# Design review: a minibinder against a nematode glutaredoxin

The starting design is a 67-residue minibinder of three helices, all of which touch its target, a glutaredoxin from Rhabditida. All structures and binding outcomes here are computed predictions, and none has been measured in an experiment.

Target sequence: MLRALQRSFISTSRLYSTATPKLSSELKNKIDKMVKADDVVVFMKGTQQEPMCGFSRNVKLVLDFHDVKFKDYNVLEDQELREGVKAYSEWPTIPQVFVKGEFVGGCDIVVQMHKDGEIS

Starting design: MREELRKLARQMYRIQGLAGLPILLGQPIEDARRDVADFMEEFGVEASDENVDLFMEVLKEVYNELQ

Folding the sequences together gives this model.
Amino acid sequence: MLRALQRSFISTSRLYSTATPKLSSELKNKIDKMVKADDVVVFMKGTQQEPMCGFSRNVKLVLDFHDVKFKDYNVLEDQELREGVKAYSEWPTIPQVFVKGEFVGGCDIVVQMHKDGEIS
Amino acid sequence: MREELRKLARQMYRIQGLAGLPILLGQPIEDARRDVADFMEEFGVEASDENVDLFMEVLKEVYNELQ
Repeated sequence: MLRALQRSFISTSRLYSTATPKLSSELKNKIDKMVKADDVVVFMKGTQQEPMCGFSRNVKLVLDFHDVKFKDYNVLEDQELREGVKAYSEWPTIPQVFVKGEFVGGCDIVVQMHKDGEIS
Repeated sequence: MREELRKLARQMYRIQGLAGLPILLGQPIEDARRDVADFMEEFGVEASDENVDLFMEVLKEVYNELQ
């Protein structure tokens, strides 16, 4: 049963931590403002100058390759934000990319943008 | 434990795509191990050194099966 990986929605019901806190209205409003602070916003481990995980680094590298400027937020400095952004986007991992306030993907954006930008 | 880790590996490839493995292994080993451990803990799997070693082995096995 060898199939190409198909994108599937990650529900909160399986291996996801049951201790994930509810998203308070105060935190939701803060994240709303953060994702609208720039056309492209990335929540990542570390910063775009010093990424602290391979997946965060790869998001930065792909965006830089395509000359996309972005605002980064380092979730390693703020565990409440780290857990809050997962609840906000309903996506279980970091990094997370937002374009004009809308969640578009995590590190998987690397694969999509690379394929779209490949040989003309 | 191994079967649980195979399910987790398939989950990782659903989230990151197959490109997830070369991204992970293109780092120094200590950084790759940190990222593996973080992923395991995110999904409620104990990231002892032994479990990290096993999961890295399983990631490579599942990668080859899905190619």

From the binder's first two helices, Ile15 rests on target Trp91, Gln16 and Ile23 on target Phe55, and Ala19 on target Val111. Gln27, in the following loop, hydrogen-bonds to target Gly54 and Arg57. On helix 3, Arg34 and Asp35 hold the target's Met52 to Gly54 stretch, Asp38 and Glu42 form salt bridges, and Phe39 and Phe43 lie against target Thr93.

## 1. L8M/Q16W

Both replacements are in binder helix 1, where Leu8 has no lasting target contact and Gln16 lies against target Phe55. Predicted affinity falls sharply, and the starting design remains the parent. The variant cannot be placed reliably. Tryptophan may be too bulky here, but its effect cannot be separated from that of L8M.

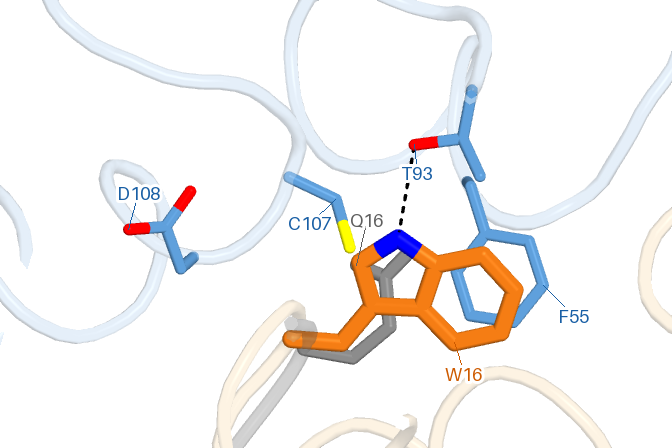
Q16W is shown with the old side chain in gray, the new one in orange, and target Phe55, Thr93, Cys107 and Asp108 in blue. Dashes in these pictures mark polar contacts in a single prediction; some don't hold up in repeat predictions, and the text doesn't count them.

## 2. Q27M

Binder Gln27 hydrogen-bonds to target Arg57 and the backbone of target Gly54. With methionine, predicted binding is much weaker, so the parent stays. No dependable binding mode emerges, probably because methionine has glutamine's reach but lacks its hydrogen-bonding amide.

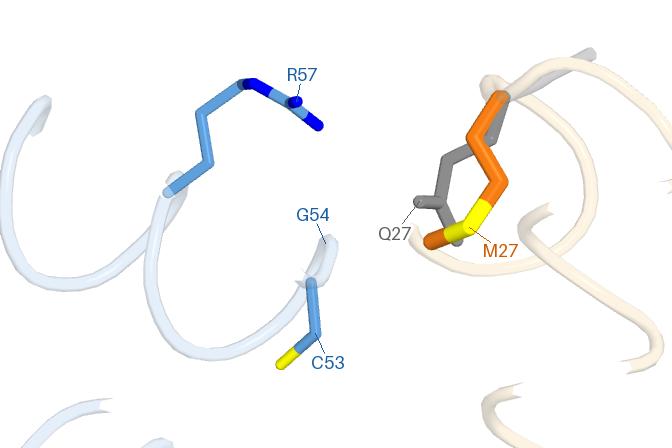
Q27M is shown beside target Cys53, Gly54 and Arg57.

## 3. Q16E/A19N

This round changes binder Gln16, which touches target Phe55, and binder Ala19, which touches target Val111. Computed binding goes up, and the variant becomes the parent. Glu16 still rests on Phe55, Asn19 hydrogen-bonds to target Lys115, and binder Ile15 gains contact with target Pro92. The new hydrogen bond is a plausible cause, though neither replacement is tested alone.

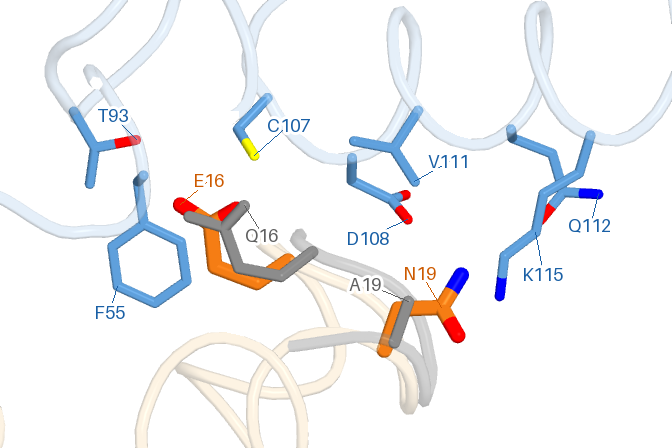
Q16E/A19N is shown among target residues including Phe55, Asp108, Val111 and Lys115.

## 4. F43M

Phe43, on binder helix 3, covers target Pro92 and Thr93. Methionine is predicted to destabilize the complex and is dropped. Met43 only grazes Thr93, although binder Glu42 gains a salt bridge to target Lys45. A flat ring likely fits this proline-containing loop better than a flexible chain does.

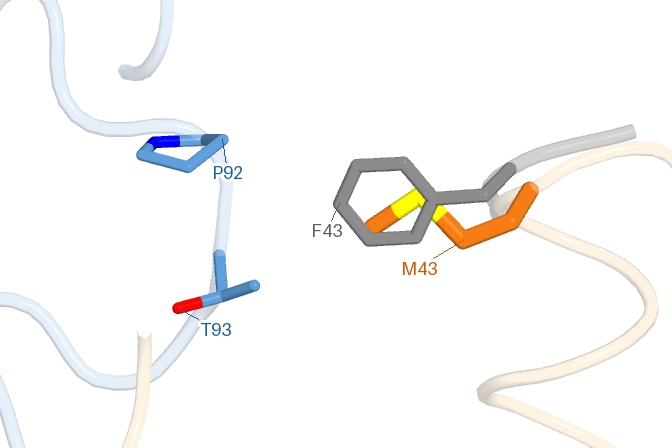
F43M is shown against target Pro92 and Thr93.

## 5. I23N/F43M

Binder Ile23 sits against target Gly54, Phe55 and Asn58, and binder Phe43 against target Pro92 and Thr93. Replacing both makes predicted affinity fall steeply, and the parent is kept. The variant's position is uncertain. Since F43M alone costs less, the polar Asn23 probably adds harm by removing hydrophobic packing around Phe55.

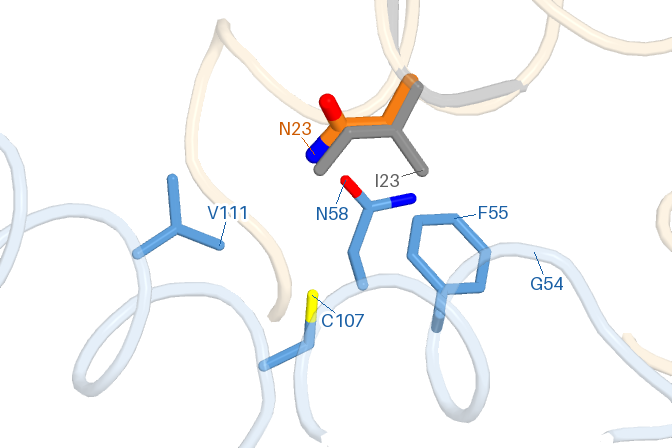
I23N, with the variant laid onto the parent's pose, is shown near target Gly54, Phe55 and Asn58.

## 6. R34Y/F43Q

Binder Arg34 hydrogen-bonds to the backbone of target Met52, while binder Phe43 covers target Pro92 and Thr93. Computed binding goes far down, and neither replacement is kept. The binder shifts: Tyr34 has no stable partner, and Gln43 merely brushes target Tyr16 and Ser17. Losing two helix 3 anchors at once may explain the move.

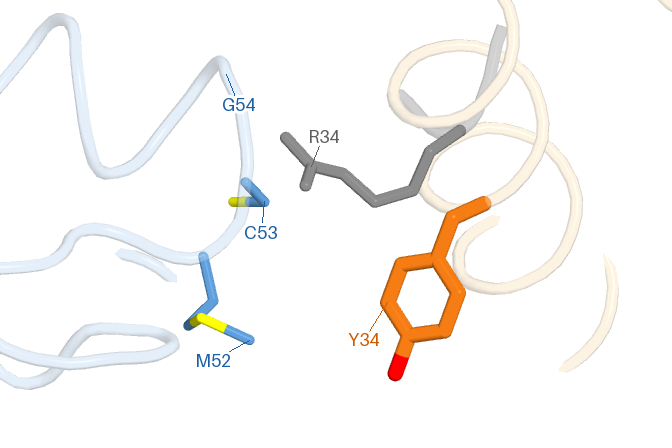
R34Y is shown with target Met52, Cys53 and Gly54.

## 7. Q27F

In the parent, Gln27 hydrogen-bonds to the backbone of target Gly54. Phenylalanine is predicted to destabilize the complex greatly, so glutamine stays. The ring lies against target Cys53, Gly54 and Arg57, and binder Phe39 takes over from Phe43 on target Thr93. Together with round 2, this suggests that nonpolar packing cannot substitute for the backbone hydrogen bond.

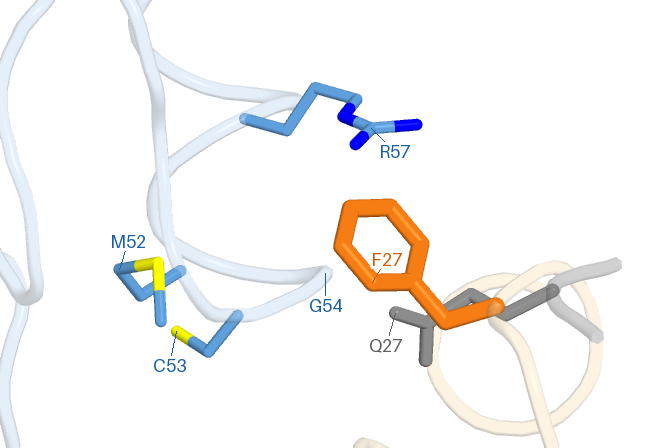
Q27F is shown beside target Met52, Cys53, Gly54 and Arg57.

## 8. I15L/Q27M

Binder Ile15 nestles against target Trp91, Pro92 and Thr93, and binder Gln27 bonds to target Gly54. Predicted binding is far weaker, leaving the parent unchanged. No trustworthy placement is found. Q27M was very damaging alone in round 2, so this says little about leucine at position 15.

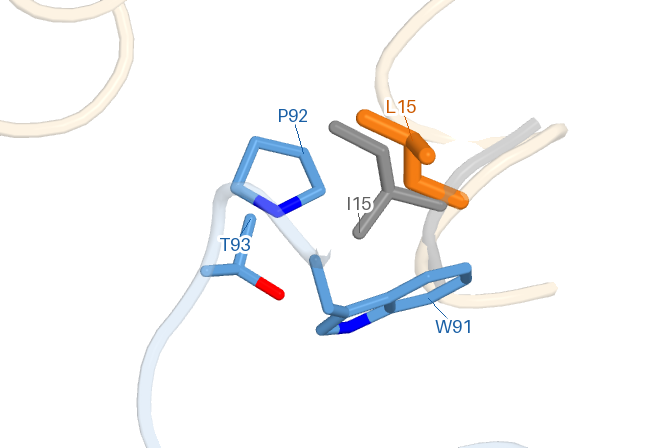
I15L is shown against target Trp91, Pro92 and Thr93.

## 9. D35A

Asp35, on binder helix 3, touches target Cys53 and hydrogen-bonds to the backbone of target Gly54. Predicted affinity falls heavily with alanine, and aspartate is retained. The variant has no well-defined pose. Gly54 begins a target helix, where exposed backbone NH groups suit a carboxylate, so alanine likely removes an important anchor.

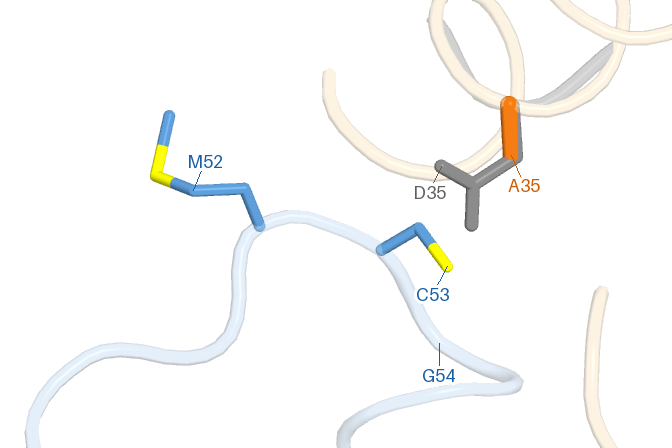
D35A, with the variant laid onto the parent's pose, is shown near target Met52, Cys53 and Gly54.

## 10. R34A

This replacement shortens binder Arg34, which reaches the backbone of target Met52. Computed binding goes down, and the parent stands. Ala34 makes no persistent contact. The lost hydrogen bond seems useful, though less critical than the contacts of neighbouring Asp35.

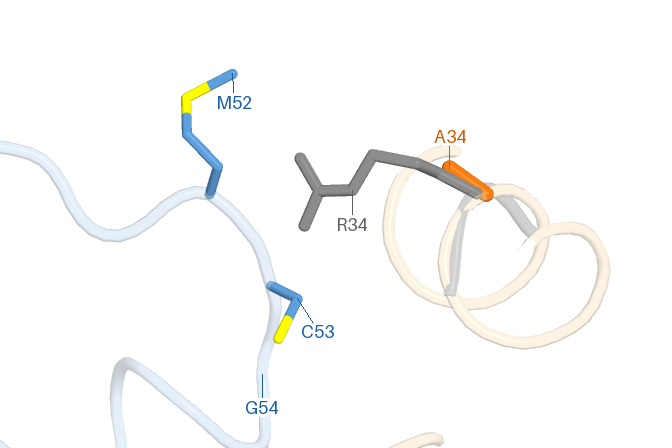
R34A is shown with target Met52, Cys53 and Gly54.

## 11. M12F/G26S

Neither Met12 in binder helix 1 nor Gly26 in helix 2 touches the target consistently. Predicted affinity rises, and both replacements enter the parent. Phe12 now meets target Phe55, while Ser26 still has no regular partner. Aromatic packing is the likelier explanation, but a contribution from serine cannot be excluded.

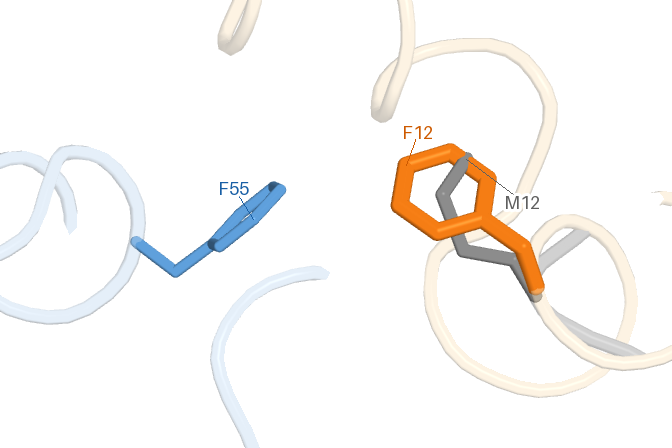
M12F, with the old binder laid onto the new pose, is shown beside target Phe55.

## 12. P22E

Pro22 sits in binder helix 2 without a lasting target contact. Glutamate is predicted to stabilize the complex and is carried forward. Glu22 forms a salt bridge with target Lys115, while binder Asn19, Ile23 and Leu24 gain contacts with target Asp108, Gly54 and Phe55, respectively. The charge pair may help, or removing proline may let the helix settle more closely.

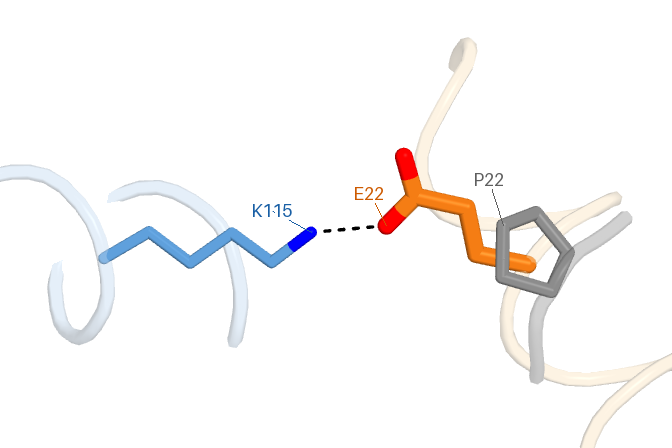
P22E is shown with target Lys115.

## 13. G17K

Gly17, in the binder's first loop, only skims target Asp108. Predicted binding is weaker with lysine, so glycine remains. Lys17 lies against Asp108 and forms a salt bridge, but binder Asn19 loses its hydrogen bond to that residue and binder Glu16 ends up near its negative charge. These costs, or the loss of glycine's flexibility, may outweigh the new pairing.

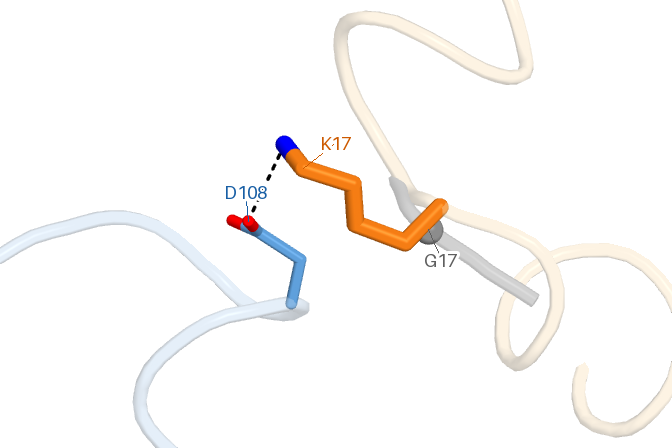
G17K is shown next to target Asp108.

## 14. E16H/R34I

Binder Glu16 rests on target Phe55, and binder Arg34 bonds to the backbone of target Met52. Predicted affinity falls, and the pair is discarded. His16 keeps the Phe55 contact and binder Asn19 gains contacts with target Asp108, but Ile34 has no firm hold on the target. That loss echoes round 10 and could suffice, leaving histidine's effect unknown.

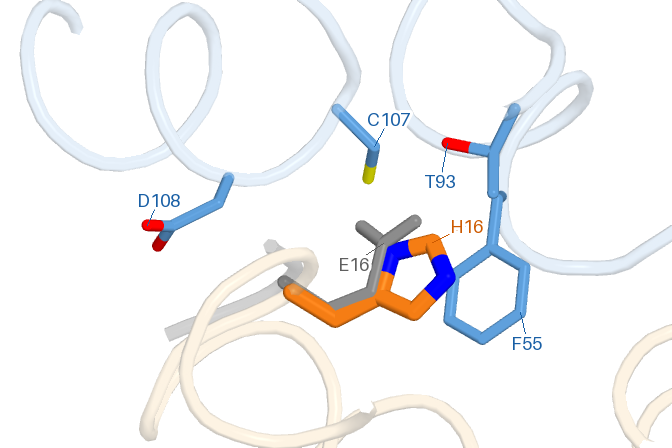
E16H is shown among target Phe55, Thr93, Cys107 and Asp108.

## 15. F12W

Binder Phe12 lies against target Phe55. With tryptophan, computed binding goes down sharply, and the parent is retained. Trp12 still touches Phe55, but binder Leu24 no longer does, while binder Glu16 and Asn19 gain hydrogen bonds to target Thr93 and Asp108. The larger ring may crowd the patch, although the contacts do not explain so large a drop.

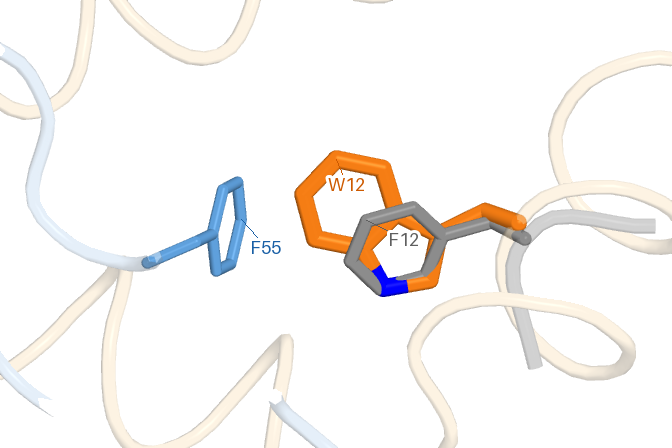
F12W is shown against target Phe55.

## 16. E22Y

Binder Glu22 forms a salt bridge with target Lys115. Predicted binding is about the same with tyrosine, and the parent keeps glutamate. Tyr22 has no stable target contact, binder Glu16 trades target Phe55 for a hydrogen bond to target Thr93, and binder Asn19 gains contacts with target Asp108. The salt bridge appears dispensable, so the gain in round 12 may owe more to removing proline.

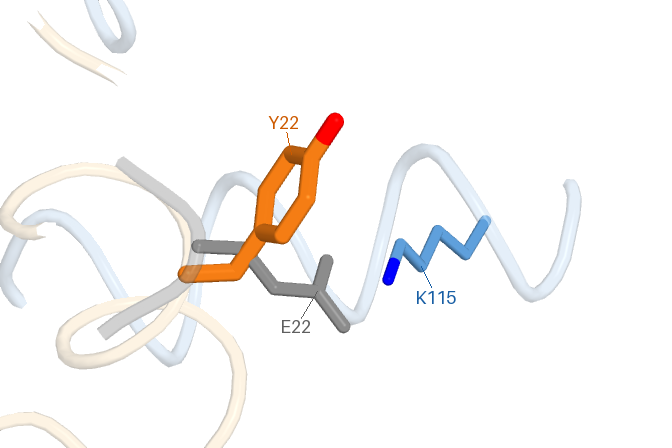
E22Y is shown with target Lys115.

## The resulting design and what the target wants

The best design carries M12F/Q16E/A19N/P22E/G26S, from rounds 3, 11 and 12. Its predicted binding is far stronger than the starting design's, and its interface is modelled with confidence.

Final design: MREELRKLARQFYRIEGLNGLEILLSQPIEDARRDVADFMEEFGVEASDENVDLFMEVLKEVYNELQ

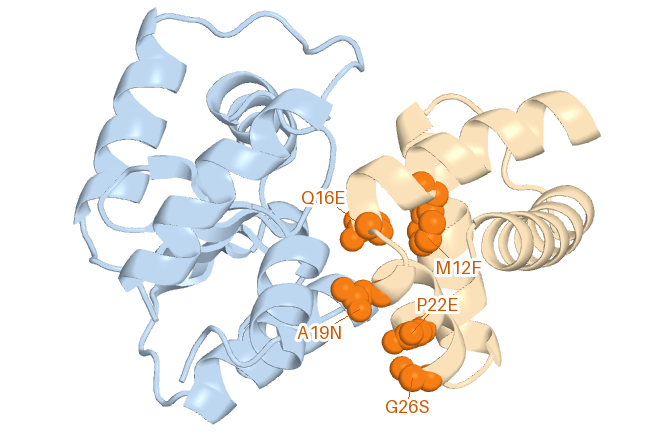
The whole final complex is shown with the target in pale blue, the binder in pale orange, and side chains that differ from the start as orange spheres.

The predictions favor polar side chains that hydrogen-bond to the target backbone from Met52 to Gly54: binder Gln27 and Asp35 above all, supported by Arg34. They favor hydrophobic packing around target Phe55, from binder Phe12, Ile23 and Leu24, and on the target's Trp91 to Thr93 loop, from binder Ile15 and the ring of Phe43.

Facing the target helix that bears Asp108, Gln112 and Lys115, the favored design has a hydrogen-bonding Asn19, introduced together with Glu16, and either glutamate or tyrosine serves at binder position 22. Binder Asp38 pairs with target Lys45, and binder Glu42 with target Arg82 and Lys86, but their importance is untested.

On the binder, the predictions argue against nonpolar residues at 27, 34 and 35, tryptophan at 12, lysine at 17, proline at 22, loss of the ring at 43 and probably a polar residue at 23. They favor adding contacts only where the existing anchors stay intact.